Mutations in a nanobody designed against a Paenibacillus Hpt domain

A binder for this site must cover hydrophobic side chains while accommodating the charged groups beside them. The target is an Hpt domain-containing protein from an unclassified Paenibacillus, and the site combines leucines and isoleucines on helices with aspartates in adjoining loops. All structures are predictions, and all binding outcomes are computed from their interfaces rather than measured.

Target sequence: MWGNKTELYHRILRLFVQNHAETAVKIREALQADDIKKAILLVHTLKGIASNIGAIDISSSAYVLQVAMDETILDSQSNYEQLESKLTEVNRKLEGVLAAIDNYMR

Starting nanobody: QVQLQESGGGLVQAGGSLRLSCAASAADFSSYHVGWYRQAPGKERAAAAAASRNGYVYAADSVKGRFTISRDNAKNTVYLQMNSLKPEDTAVYYCAAGPRFYYPNAYWGQGTQVTVSS

Numbering is sequential along each chain and follows no antibody scheme. The nanobody contacts the target through its framework and its three variable loops, CDR1 to CDR3. Each mutant is built on, and compared with, the current lead, initially the starting design.

Y102K replaces a CDR3 tyrosine that sits in a pocket formed by target Leu31, Ile36, Met69, Thr72, Ile73 and Leu83. Predicted affinity falls sharply. The mutant has no reliable binding pose, plausibly because this mostly nonpolar pocket offers nothing to offset a buried charge.

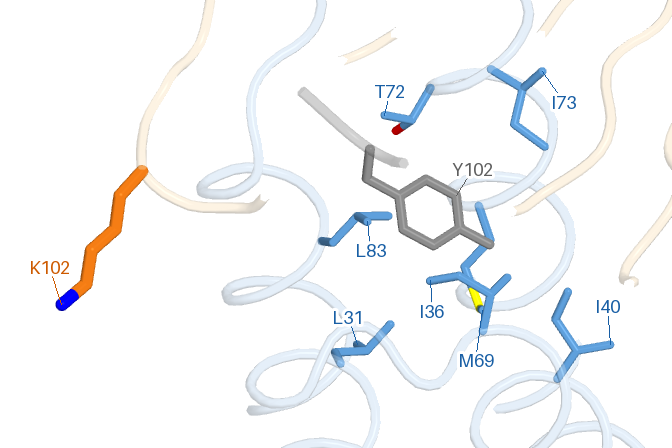
Y102K overlaid on the lead's pose near target Leu31, Ile36 and Ile73, with the old side chain gray, the new one orange and target residues blue. Here and below, any dashes link polar atoms that lie close in one sampled model; the text goes by what most predictions agree on, which may be fewer bonds.

Y102L puts an aliphatic side chain in place of the same pocket-filling ring. Computed binding goes down steeply, and the placement of the nanobody is again uncertain. Hydrophobicity alone seems insufficient in this pose, where leucine may lack the reach and flat surface of tyrosine.

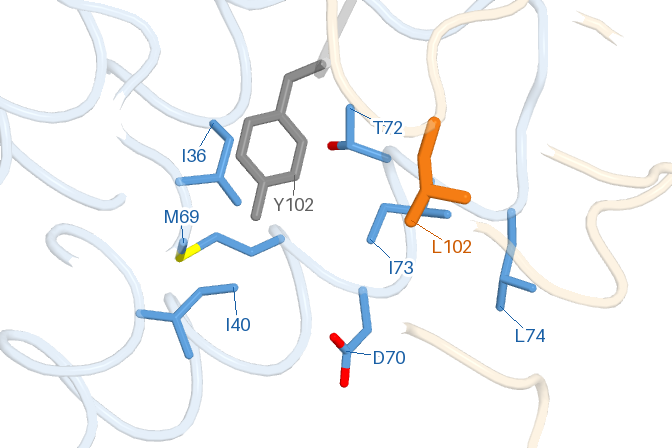
Y102L overlaid on the lead's pose near target Ile36, Met69 and Ile73.

Y102E exchanges that tyrosine, and its packing around target Ile36 and Ile73, for a carboxylate. The mutant scores far below the current lead and has no dependable pose. The pocket appears to suit neither sign of charge.

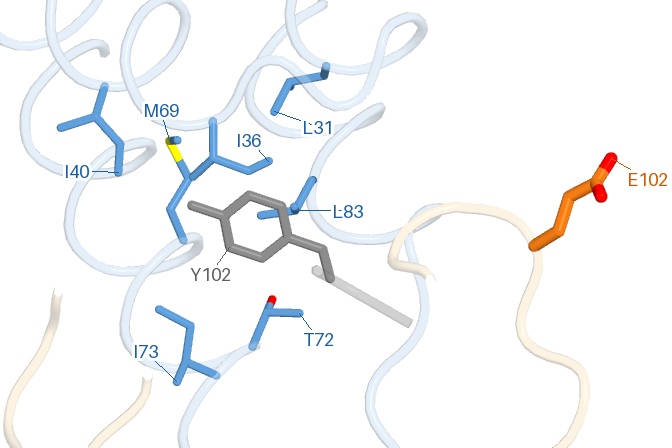
Y102E overlaid on the lead's pose near target Leu31, Ile36 and Leu83.

S52D alters a small CDR2 residue that rests against target Ile36. It is predicted to weaken binding greatly. No clear pose emerges, but a larger, charged group pressed against isoleucine would probably be both crowded and poorly hydrated.

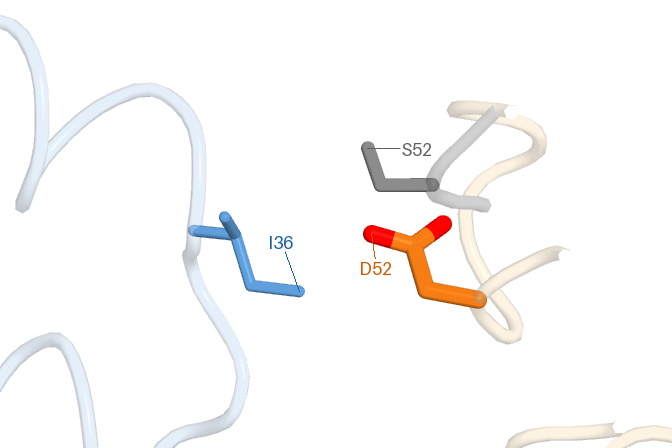
S52D beside target Ile36.

N54D adds a negative charge to a CDR2 residue that hydrogen-bonds to target Asp35. Predicted affinity rises, and this mutant becomes the current lead. Asp54 packs against target Ile36 and Lys37 and hydrogen-bonds to their backbone. These residues begin a helix, where exposed amide groups and the helix dipole favor a carboxylate, which likely outweighs repulsion from nearby Asp35.

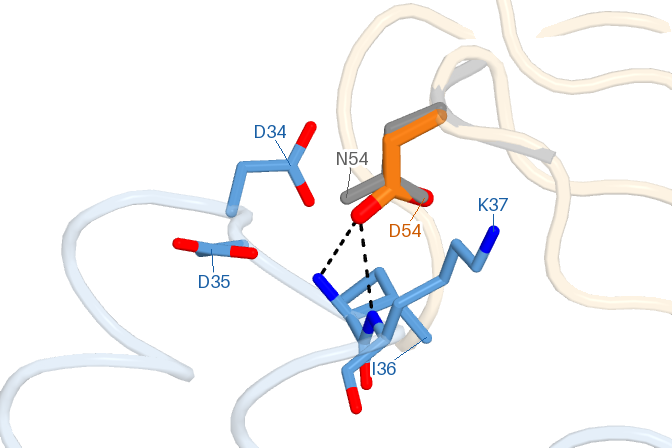
N54D with target Asp34, Asp35, Ile36 and Lys37.

Y56D removes a CDR2 ring that lies across target Ile36 and Ile40. Computed binding goes down by a wide margin. Asp56 only grazes target Lys37, the nanobody shifts, and its Asp54 loses the backbone bond to Ile36. The ring probably covers the isoleucines and steadies the loop in a way a short acid cannot.

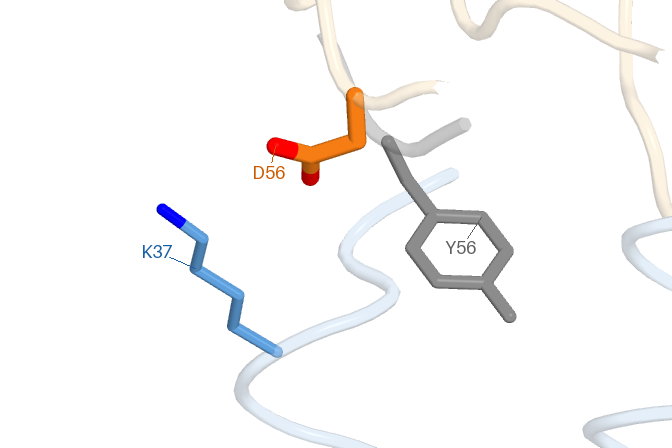
Y56D near target Lys37, with the lead overlaid on the mutant's pose.

F101I changes a CDR3 residue that packs against target Ile36 and Ile73 and bonds through its backbone to Asp34. The mutant scores below the current lead. Ile101 keeps these contacts and also touches Asp34, but binder Ser52 and Asp54 lose their packing on Ile36, and Asp54 its bond to the Lys37 backbone. The branched side chain may seat the neighboring CDR2 less well.

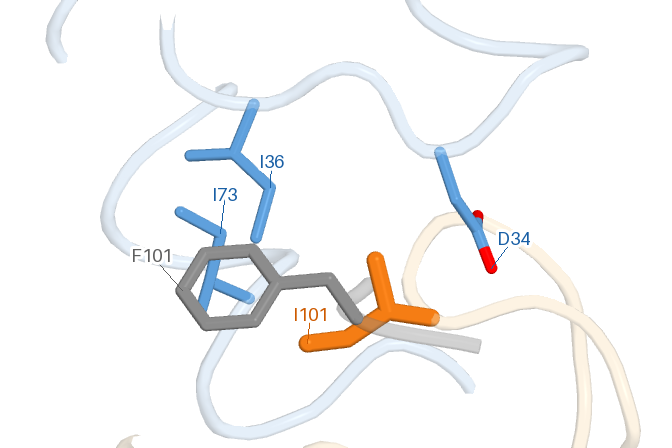
F101I with target Asp34, Ile36 and Ile73.

Y103N replaces a CDR3 tyrosine that leans on target Tyr80. Predicted affinity is essentially unchanged, and the mutation is not retained. Asn103 merely brushes target Leu74 and Asp75, while binder Arg100 trades its salt bridge with Asp34 for a bond to the Gln32 backbone. The aromatic contact seems dispensable, or is offset by such rearrangements.

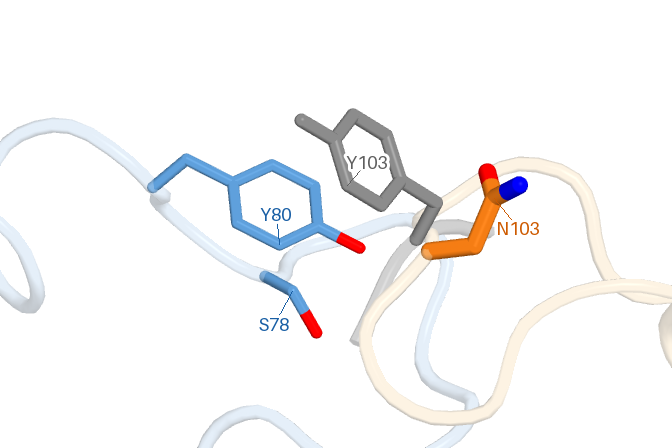
Y103N near target Ser78 and Tyr80.

R100N shortens the CDR3 arginine that, in the current lead, forms a salt bridge with target Asp34 and a hydrogen bond to the Leu31 backbone. Predicted affinity falls substantially. Asn100 hardly reaches Asp34, and binder Tyr102 loses contact with target Ile36 and Met69. In this pose, the long basic side chain may help hold CDR3 in the pocket.

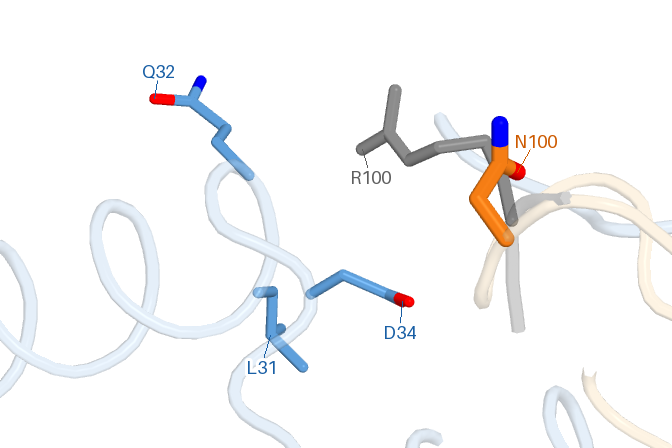
R100N with target Leu31, Gln32 and Asp34.

Y102K is now tested alongside Asp54, with the tyrosine still enclosed by the pocket between target Leu31 and Ile73. The mutant scores far below the current lead. The pose shifts, Lys102 lies outside the pocket against target Gln32, and binder Arg100 loses its bonds to Leu31 and Asp34. Keeping the charge unburied apparently disrupts the surrounding loop.

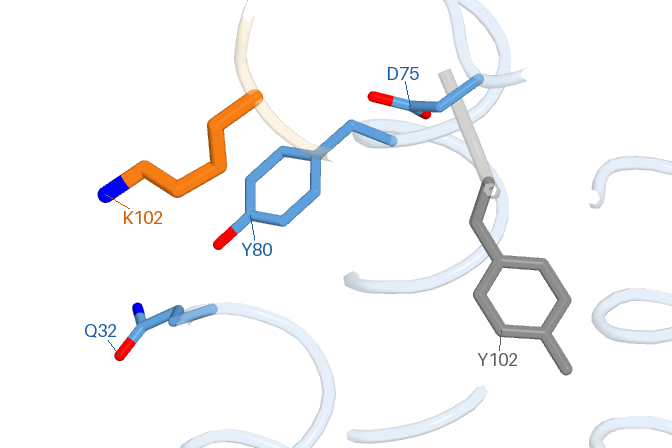
Y102K near target Gln32, Asp75 and Tyr80, with the lead overlaid on the mutant's pose.

D54I substitutes a hydrophobic group for the CDR2 carboxylate bonded to the backbone of target Ile36 and Lys37. Computed binding goes down drastically, with no trustworthy pose. An isoleucine side chain cannot accept hydrogen bonds and would likely shield those amides from water without satisfying them.

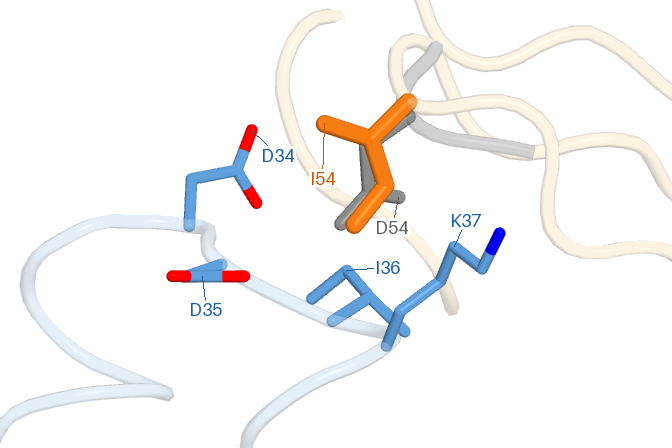
D54I overlaid on the lead's pose near target Asp35, Ile36 and Lys37.

R100V places a short, branched residue where arginine binds target Asp34 and the Leu31 backbone. The mutation is predicted to weaken binding markedly. Val100 makes only marginal contact with Asp34, the pose moves, and binder Tyr102 loses target Thr72 and Leu83. As with asparagine, losing reach and charge appears to loosen CDR3.

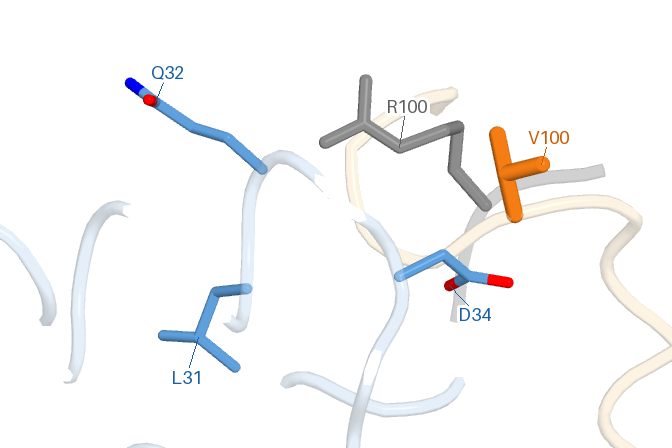
R100V with target Leu31, Gln32 and Asp34.

Y58V trims a CDR2 tyrosine that rests on target Asp70 and Ile73. Computed binding goes up, and the mutation joins N54D in the current lead. Val58 keeps both contacts and adds target Leu74, while binder Ala50 reaches Leu74, Ala47 reaches Asp75, and Tyr56 hydrogen-bonds to Asp70. The smaller side chain probably lets this face settle closer to the helix. CDR3 also rearranges: Arg100 gives up its salt bridge, Tyr102 moves out toward target Gln32 and Tyr80, and Phe101 now fills the hydrophobic pocket.

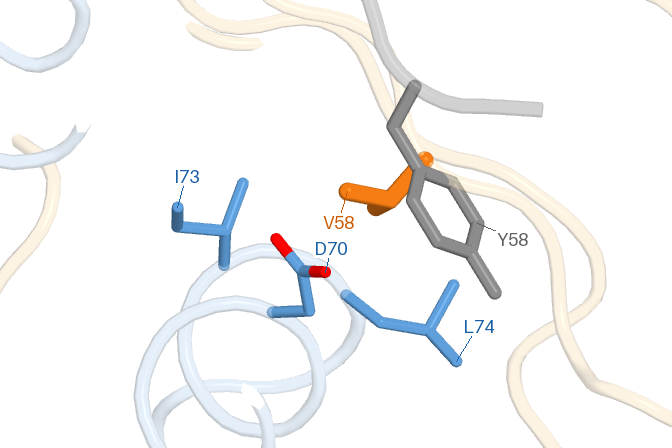
Y58V with target Asp70, Ile73 and Leu74.

Y102N replaces the CDR3 tyrosine in its new position against target Leu31, Gln32 and Tyr80. The mutant scores about level with the current lead, which stays in place. Asn102 retains only Tyr80, and binder Tyr103 gains backbone bonding to target Ser76 as Arg100 and Phe101 lose hydrogen bonds. The contrast with earlier substitutions suggests that the ring matters mainly when it occupies the pocket, although asparagine is untested in that earlier pose.

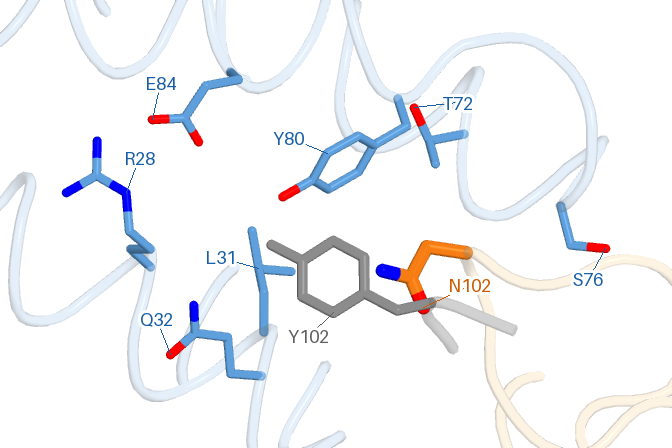
Y102N with target Leu31, Gln32 and Tyr80.

D54N restores the original amide at the CDR2 position that caps the backbone of target Ile36 and Lys37. Predicted affinity falls. Asn54 still touches Lys37 and bonds to it through its own backbone, but the side-chain bonds to the helix are gone. Since the two residues are similar in size, the charge is the likely advantage of aspartate.

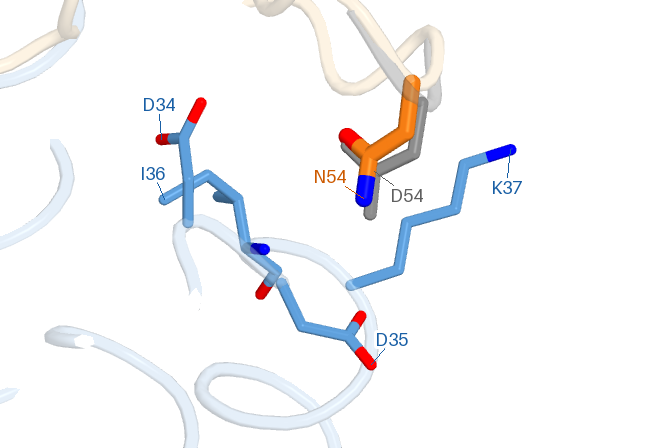
D54N with target Asp35, Ile36 and Lys37.

D54G removes that side chain altogether, including its packing against target Ile36 and Lys37. The mutant scores below the current lead. Gly54 keeps only a main-chain hydrogen bond to Lys37. Relief from repulsion by target Asp35 apparently does not repay the lost helix cap.

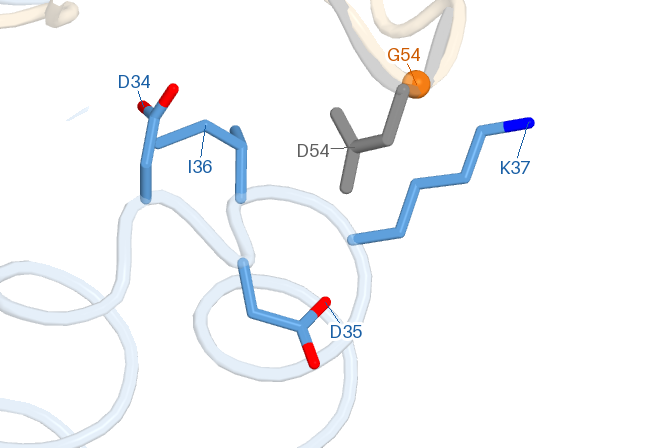
D54G with target Asp35, Ile36 and Lys37.

R100K swaps one basic residue for another in CDR3, where arginine now bonds only to the backbone of target Gln32. Computed binding holds roughly steady, and arginine is kept. Lys100 scarcely contacts target Asp34, so the Gln32 bond seems to contribute little. Either a long cation is sufficient, or the position matters less since the loop rearranged.

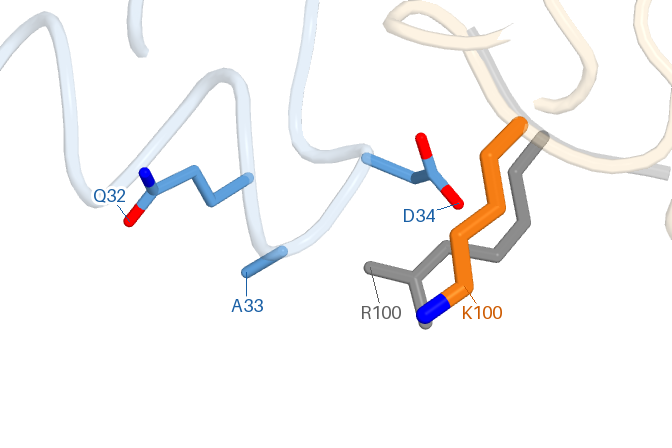
R100K with target Gln32, Ala33 and Asp34.

S52I enlarges the CDR2 serine lying against target Ile36. It is predicted to weaken binding. Ile52 touches both Ile36 and Ile73, but binder Asp54 loses its packing and backbone bond at Ile36. The extra bulk probably pushes the carboxylate off its site, consistent with a preference for a small residue here.

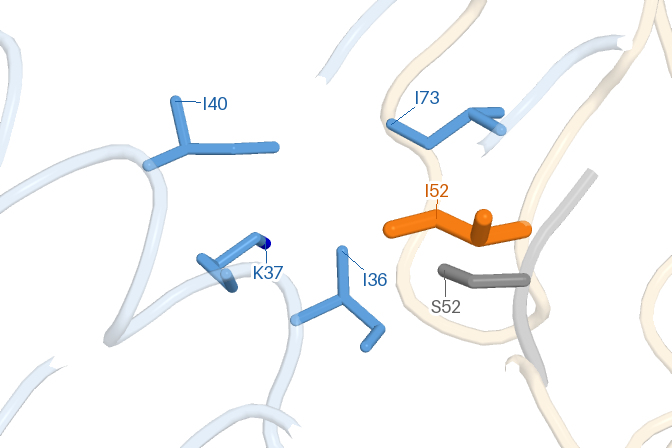
S52I with target Ile36, Lys37, Ile40 and Ile73.

V58A reduces the CDR2 valine that contacts target Asp70, Ile73 and Leu74. Computed binding goes down. Ala58 touches the same residues, while binder Ala47 loses target Asp75. The contacts do not clearly explain the decline, though a lone methyl group presumably buries less hydrophobic surface.

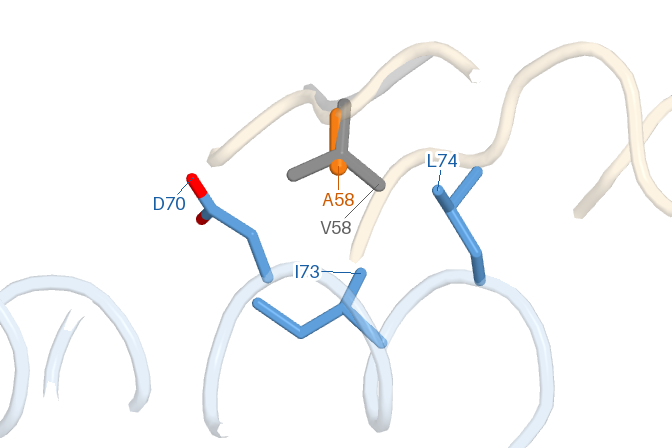
V58A with target Asp70, Ile73 and Leu74.

The best design is N54D/Y58V. It scores far above the starting nanobody, although its predicted interface carries only moderate confidence.

Final nanobody: QVQLQESGGGLVQAGGSLRLSCAASAADFSSYHVGWYRQAPGKERAAAAAASRDGYVVAADSVKGRFTISRDNAKNTVYLQMNSLKPEDTAVYYCAAGPRFYYPNAYWGQGTQVTVSS

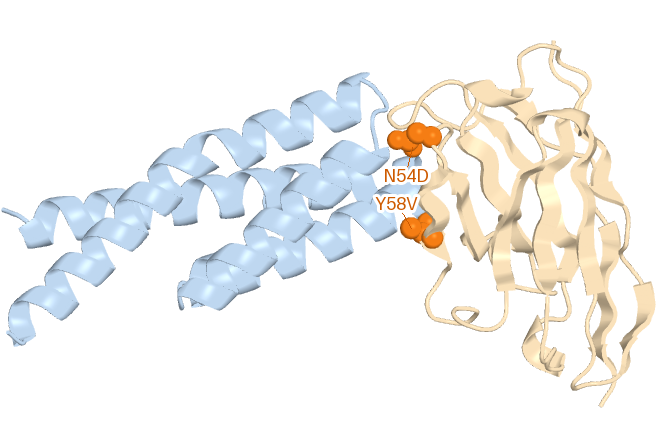
The final complex, with the target pale blue, the nanobody pale orange and the side chains changed by N54D/Y58V as orange spheres.

The predictions favor an aromatic ring in the target pocket lined by Leu31, Ile36, Thr72, Ile73 and Leu83, supplied first by binder Tyr102 and later by Phe101. In CDR2 they favor aspartate at position 54 to cap the helix at target Ile36 and Lys37, tyrosine at 56 to cover Ile36 and Ile40, and a medium-sized hydrophobic residue such as valine at 58 against Ile73 and Leu74. Binder position 52 does best as a small serine, and a long basic residue is the safer choice at 100. Position 103 tolerates asparagine, as does 102 once it has left the pocket.

The models disfavor charge in the pocket or against the target's isoleucines, smaller aliphatic replacements for the CDR3 rings that contact those isoleucines, bulk at binder position 52, and loss of the carboxylate at 54. Added contacts are not enough to raise predicted affinity when they come at the expense of that helix cap.